The target is a PutA RHH domain-containing protein from Pseudomonadota.

Target sequence: MKTEMPEKPRTANVTVKLEDSERERIKSLAAAKKRTPHYIMREAIQNYLEQEEAEQRFITAAKASLAEYKKNGEHITLGEFSAWVKEAKTDPNAPMPLCHK

Starting minibinder: DIDIFDLLEELLEELRKKHKIDFDGPPKPGEIYVPYPKSVFKNGSSKTDALRMLKRLARKIRKSEDELSDEEVSELLSALFFIVPEFRRLSR

Backbone model:
Amino acid sequence: MKTEMPEKPRTANVTVKLEDSERERIKSLAAAKKRTPHYIMREAIQNYLEQEEAEQRFITAAKASLAEYKKNGEHITLGEFSAWVKEAKTDPNAPMPLCHK
Amino acid sequence: DIDIFDLLEELLEELRKKHKIDFDGPPKPGEIYVPYPKSVFKNGSSKTDALRMLKRLARKIRKSEDELSDEEVSELLSALFFIVPEFRRLSR
């Protein structure tokens, strides 16, 4: 018997104190977009978290890349990357540059 | 109107000139060393998300007079390198 509904996301009430100017900016933006202040605040939080978390993944990947280079010498130069970017503008199948020592 | 690749070329040139990065020299802290084409965006990401991240990085690169540390330059170069594979994937 398949009576299970999709599991709903859990929510919790959280209080964040805002300055009066911040509250006014949220209200104005919500009115302009024809959305609620709640919607605006949720979008802002979600966007901020996604951007910060993505940036932390970049930092972690950069540190890992340096560690790999120190172990094996494999790299690409910034010139090789720059040249590939120019090629990729007109060729969506342009191969990424190969690492070398 | 903004092509992500045009913006990316612009940012790479700014890094080269402002931070005196030797494009043909041996890699140093603050340069791309080993490309890891890892997904740095979550599932359901879009071209808009990639463009938003690129604009965030552009703001960091275009700061006036403030020096970027070697670590910050390395982060920016790696981020630029990682955005392009994701943009290609999201464009399919």

Every structure and effect described here is computed rather than measured, and reflects how a model rates the predicted interface.

What happens when the binder takes F5Q in helix 1, F23M in a loop and F81V in helix 3? The trio is predicted to impair binding. In the starting design, binder Phe5 rests on target Ala88 and Lys89, Phe23 on target Leu78, Gly79 and Ser82, and Phe81 on target Ile76, Phe81 and Met96. The variant cannot be placed reliably, perhaps because so much aromatic surface is gone. The starting design remains the current lead.

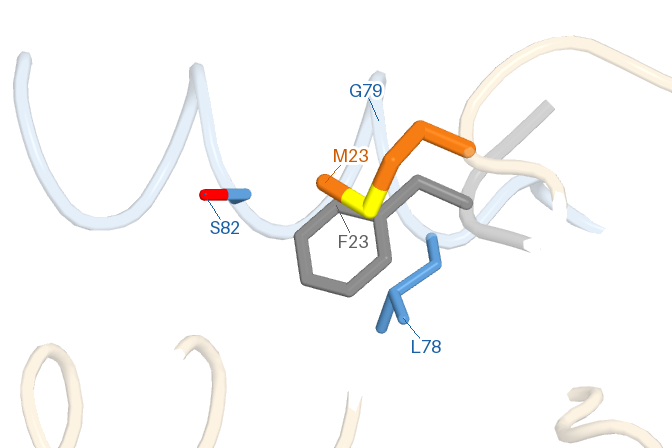
F23M near target Leu78, Gly79 and Ser82, with the old side chain gray, the new one orange and target residues blue. Here and below, any dashes link polar atoms that lie close in one sampled model; the text follows the consensus of the predictions, so the two can differ.

Does G44P, in a binder loop, make a difference? Computed binding goes down, and the mutation is dropped. Gly44 has no lasting contact with the target, yet proline leaves the binding mode uncertain. The loop may need a backbone shape that proline cannot adopt.

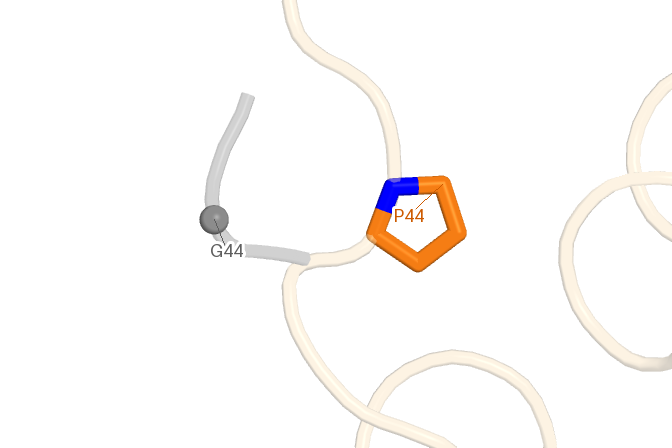
G44P, with the variant laid onto the earlier design's pose.

How does proline fare at another loop position, as F23P? Predicted affinity is higher, making this the current lead. Pro23 gives up the aromatic packing, keeps the backbone hydrogen bond with target Gly79 and adds one to Thr77, while binder Arg16 reaches target Leu78. Proline may hold this loop in a shape suited to backbone pairing.

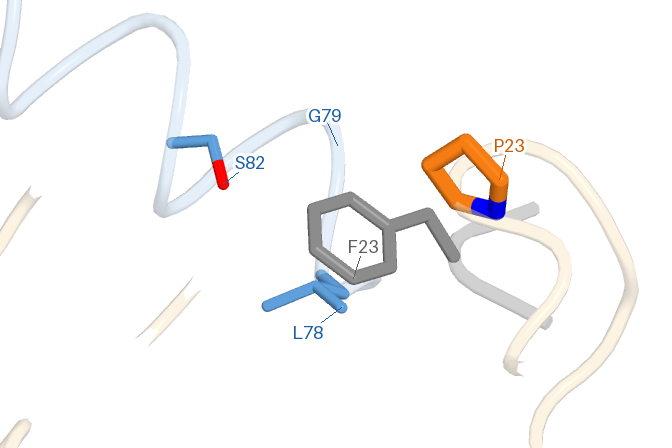
F23P beside target Leu78, Gly79 and Ser82.

What comes of pairing R56K in helix 2 with A79W in helix 3? The modelled interaction gets much weaker, so neither is kept. Lys56 preserves the salt bridges to target Glu52 and Glu55 but loses Gln51. Trp79 lies against target Glu55 and Ile59, whereas alanine touched Phe58. Crowding by the large ring is plausible, though this step cannot separate the mutations.

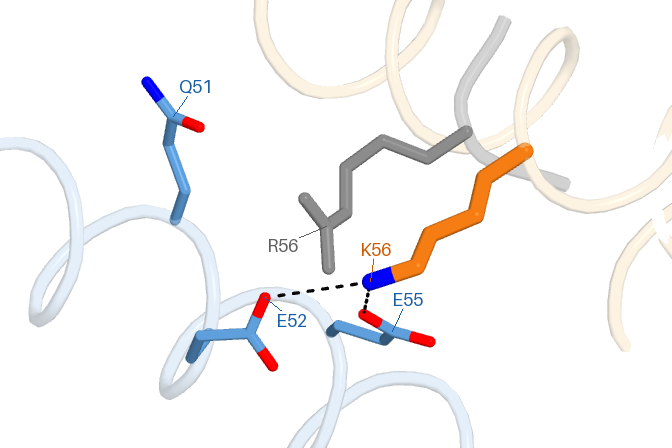
R56K with target Gln51, Glu52 and Glu55.

And if helix 3 takes P85A and R88Q? Computed binding goes up, and both join the current lead. Ala85 loses proline's contact with target Met96. Gln88 retains arginine's hydrogen bonds to the target backbone at Pro92 and Ala94, and nestles against Ala88 and Pro92 as well as Trp84. The binder also shifts, pairing its Val34 backbone with target Ile76, which may contribute to the gain.

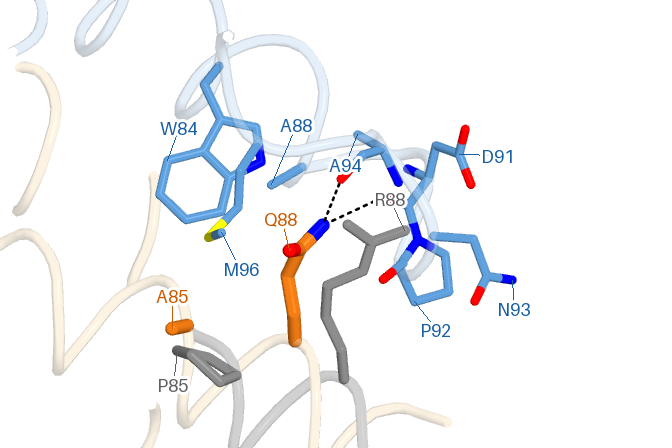
R88Q and P85A around target Trp84, Ala88, Pro92, Ala94 and Met96.

Does R92Q, at the binder's tail, matter? Predicted affinity is about the same, and the mutation is set aside. Arginine hydrogen-bonds to target Pro92 and Asn93, while glutamine only grazes Asn93, suggesting that these terminal bonds contribute little.

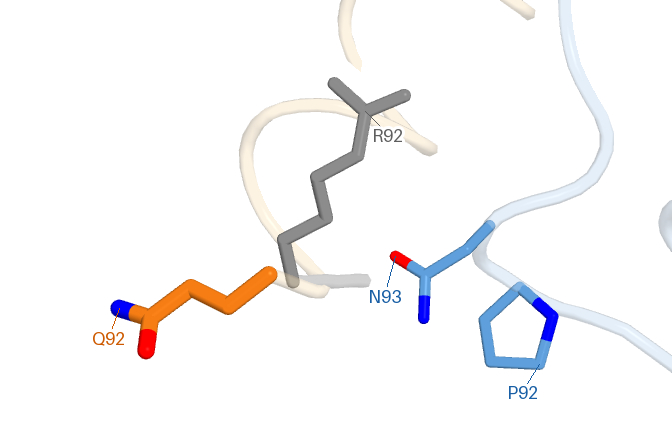
R92Q next to target Pro92 and Asn93.

What does E9H do in helix 1? Computed binding hardly moves, so the current lead stands. Glu9 leans on target Lys86 and forms a salt bridge with Lys89; histidine merely brushes Val85 and Lys86. Water competes for exposed charges, which may make this bridge cheap to lose.

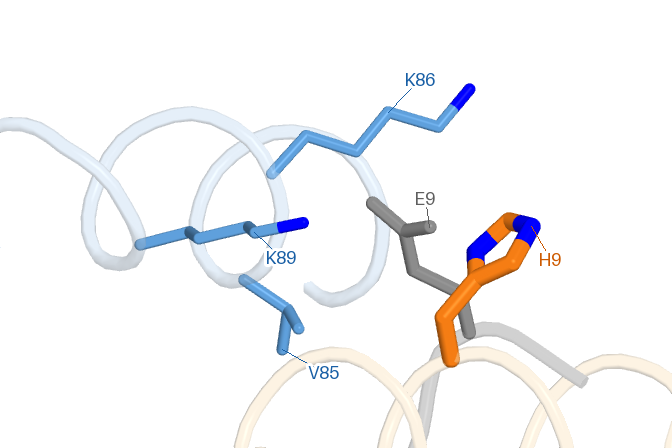
E9H facing target Val85, Lys86 and Lys89.

How do F81W and F82Q, neighbours in helix 3, turn out? They are predicted to impair binding and are discarded. Trp81 keeps the same target partners: Ile76, Phe81, Trp84 and Met96. Binder Phe82, however, spans target Phe58, Ala61, Ala62 and Ser65, and glutamine reaches only Phe58. Poorer coverage of this largely nonpolar patch is a likely cause, although neither mutation is tested alone.

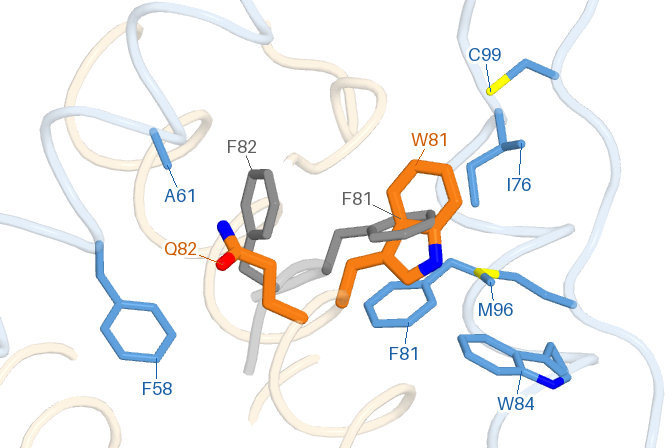
F81W and F82Q among target Phe58, Ala61, Ile76, Phe81, Trp84 and Met96.

What if each helix changes, through E9W, R56K and Q88L? The modelled interaction is about as strong as before, and none is adopted. Trp9 trades the bridge to target Lys89 for contact with Ser82, and Lys56 bridges to target Glu55 but no longer Glu52. Leu88 keeps glutamine's packing without its hydrogen bonds. The binder repositions, so new contacts may offset these losses.

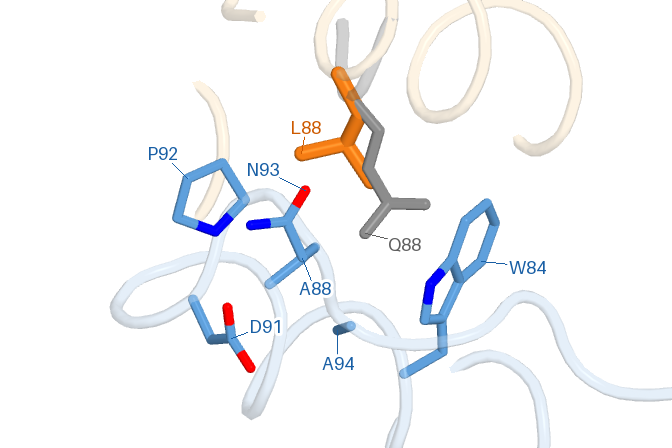
Q88L near target Trp84, Ala88, Pro92 and Ala94.

What is the effect of S78K in helix 3? Predicted affinity is lower, and serine stays. Ser78 fits against target Ala62 and hydrogen-bonds to Ser65, whereas lysine only skims that surface. The binder moves, and its Val34 loses target Ile76 and Phe81. A long, charged side chain probably fits poorly where the helices approach so closely.

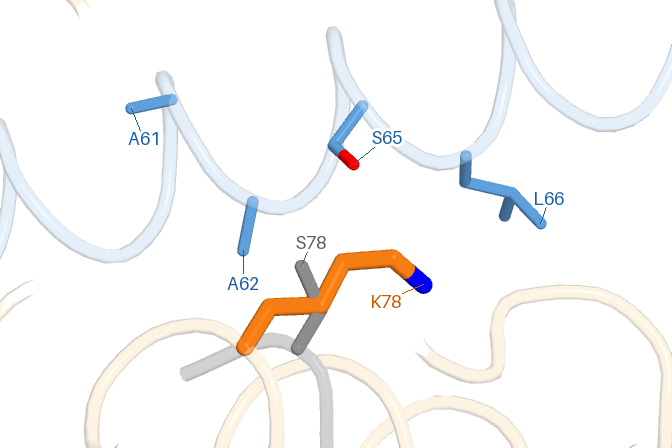
S78K opposite target Ala61, Ala62, Ser65 and Leu66.

How does the same helix respond to E75D with A79E? Computed binding goes down, and the pair is left behind. The shorter Asp75 loses glutamate's packing against target Lys63. Glu79, like the alanine before it, makes only glancing contact, but brings a charge near target Ile59 and Ala62. Either the lost reach or that mismatch could be responsible.

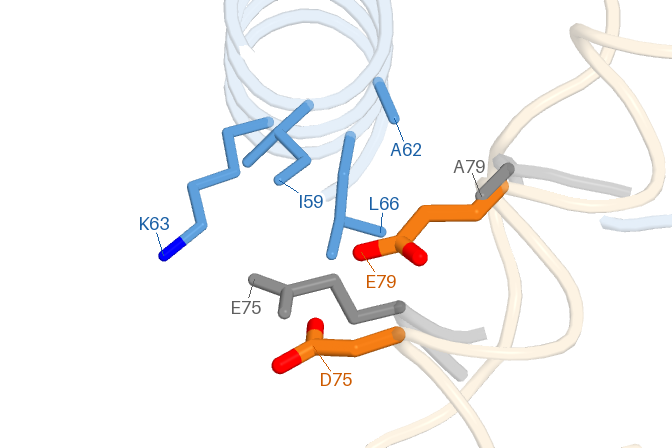
E75D and A79E with target Ile59, Ala62, Lys63 and Leu66.

Where do E9D in helix 1 and F41K in a loop leave the design? Predicted affinity is essentially unchanged, and neither is retained. Asp9 moves the salt bridge from target Lys89 to Lys86. Lys41 loses phenylalanine's contacts with target Phe58 and Ala61, so this particular ring appears dispensable.

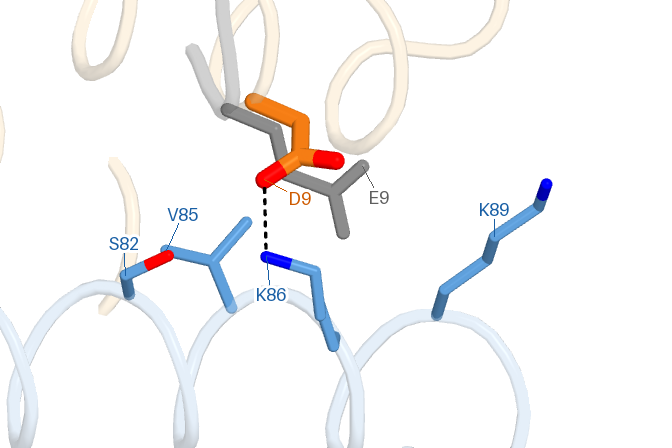
E9D beside target Ser82, Val85, Lys86 and Lys89.

What follows from Y33A in a loop and M53T in helix 2? The modelled interaction gets stronger, giving a new current lead. Ala33 keeps target Tyr69 but loses Leu66, and Thr53 keeps target Glu55 and Phe58 but loses Ile59. Binder Gly44 gains a backbone hydrogen bond to target Arg57. With mostly losses on view, the contacts do not readily explain the gain.

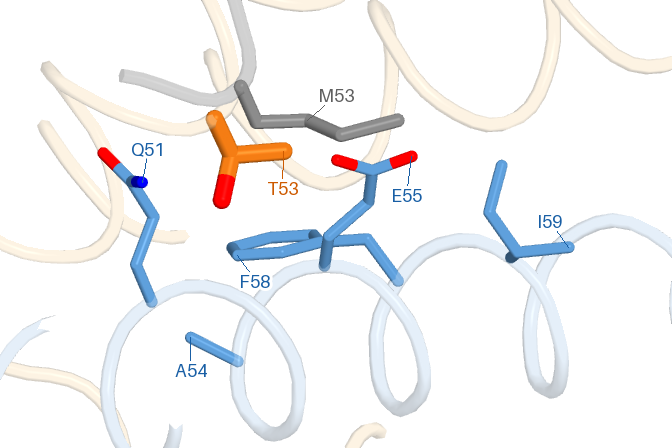
M53T near target Gln51, Ala54, Glu55, Phe58 and Ile59.

What about E9D again, now with the loop mutation V34A? Computed binding stays roughly level, and the current lead is unchanged. Asp9 bridges to target Lys86 and Lys89. Val34 pairs with the backbone of target Ile76, whereas Ala34, in a shifted pose, bonds to target Glu74 and Ser65. The loop seems to have a comparable alternative grip.

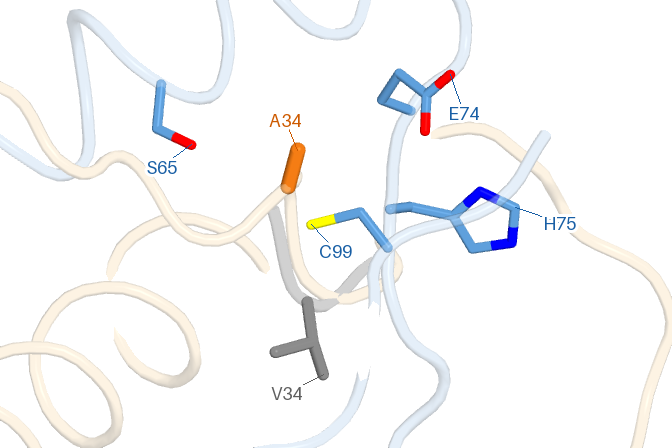
V34A with target Ser65, Glu74, His75 and Cys99, the old binder laid onto the new pose.

What does R56K do by itself? It leaves predicted affinity about where it was and is not carried forward. Lysine loses target Gln51 but keeps the bridges to Glu52 and Glu55, so either positive residue seems to serve. This points toward A79W as the cause of the earlier large drop, though the surrounding design has since changed.

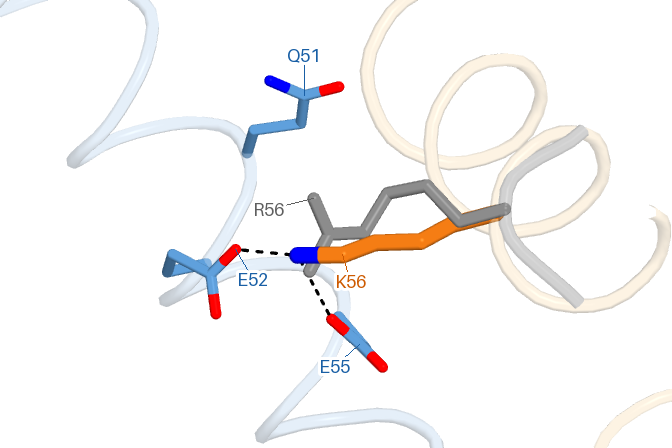
R56K alongside target Gln51, Glu52 and Glu55.

Do R52Y in helix 2 and R92E at the tail alter the picture? The modelled interaction is much the same, and both are passed over. Tyr52 still lies against target Gln51 and adds a hydrogen bond to Glu52. Glu92 lets go of target Asn93, again suggesting that the tail matters little.

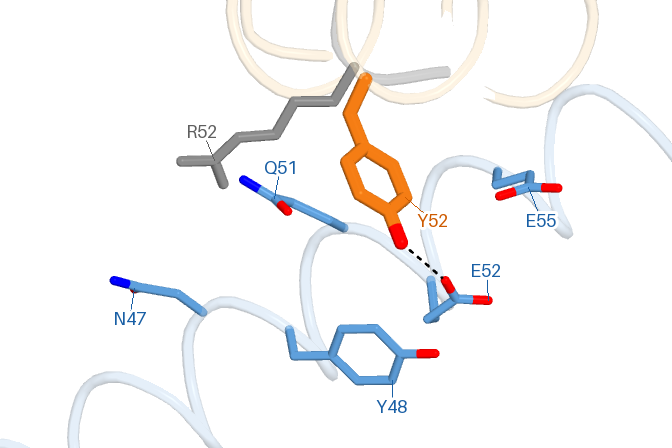
R52Y among target Asn47, Tyr48, Gln51, Glu52 and Glu55.

How does the binder fare with A50M in helix 2 and Q88F in helix 3? Predicted affinity is lower, so both are rejected. Met50 touches target Phe58, as alanine does. Phe88 packs against target Trp84, Ala88 and Pro92 but cannot make glutamine's hydrogen bonds. Leucine also lacked those bonds in a neutral step, so added bulk at either position may be the problem.

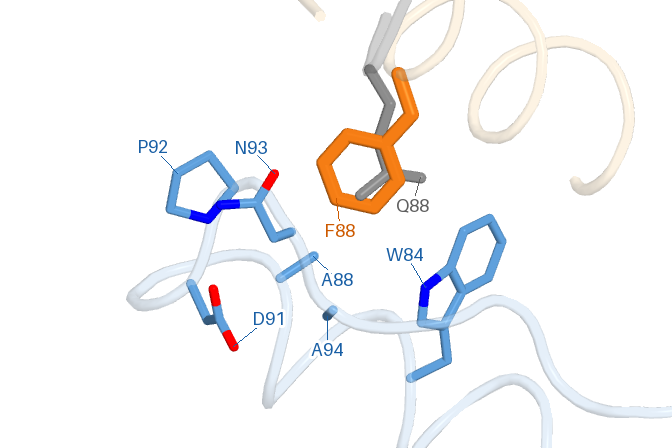
Q88F beside target Trp84, Ala88, Pro92 and Ala94.

What results from D49Q and R52N in helix 2, together with R92Q at the tail? They are predicted to improve binding, and all enter the current lead. Gln49 keeps aspartate's contact with target Ala54, and binder Gln49, Asn52 and Thr53 now all hydrogen-bond with target Gln51, against which Arg52 only packed. Gln92 maintains the bond to target Asn93. The new polar network is a plausible cause, as is removing a negative charge near target Glu50, but no single mutation can take the credit.

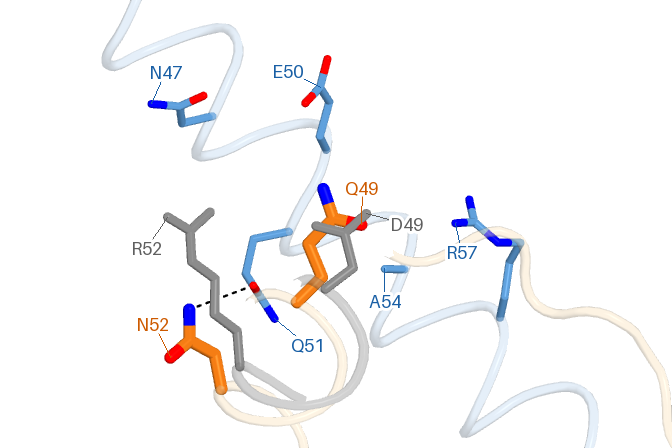
D49Q and R52N with target Asn47, Glu50, Gln51, Ala54 and Arg57.

The best design overall carries F23P, Y33A, D49Q, R52N, M53T, P85A, R88Q and R92Q, and its predicted binding is far stronger than that of the start.

Final sequence: DIDIFDLLEELLEELRKKHKIDPDGPPKPGEIAVPYPKSVFKNGSSKTQALNTLKRLARKIRKSEDELSDEEVSELLSALFFIVAEFQRLSQ

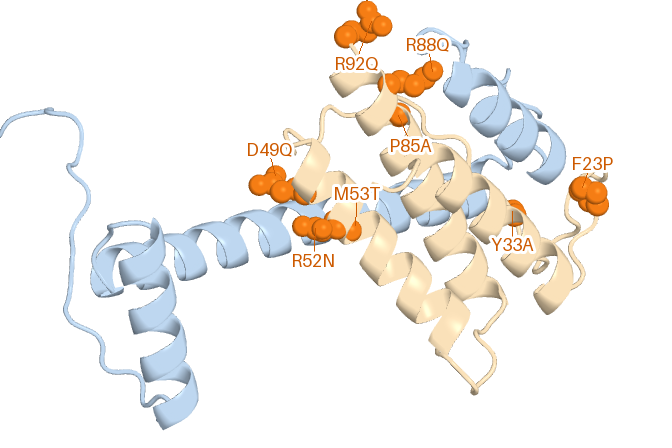
The final complex, with the target pale blue, the binder pale orange and side chains that differ from the start as orange spheres.

For this target, the predictions favor a nonpolar centre on helix 3, with binder Phe81 against target Ile76, Phe81, Trp84 and Met96, and binder Phe82 across the patch from target Phe58 to Ser65. Small residues suit nearby binder positions 78 and 79. The binder's loops grip through their backbone, with Pro23 meeting target Thr77 and Gly79 and Val34 meeting target Ile76.

Around that centre, the predictions favor polar side chains on the binder: amides at 49 and 52 and threonine at 53 around target Gln51, a positive charge at 56 facing target Glu52 and Glu55, and glutamine at 88 for the target backbone at Pro92 and Ala94. Most of these preferences come from combined mutations, while binder positions 9, 41 and 92 appear tolerant. The predictions argue against proline at 44, long or charged residues at 78 and 79, enlarging 50 and 88 together, and stripping the aromatic rings from 81 or 82.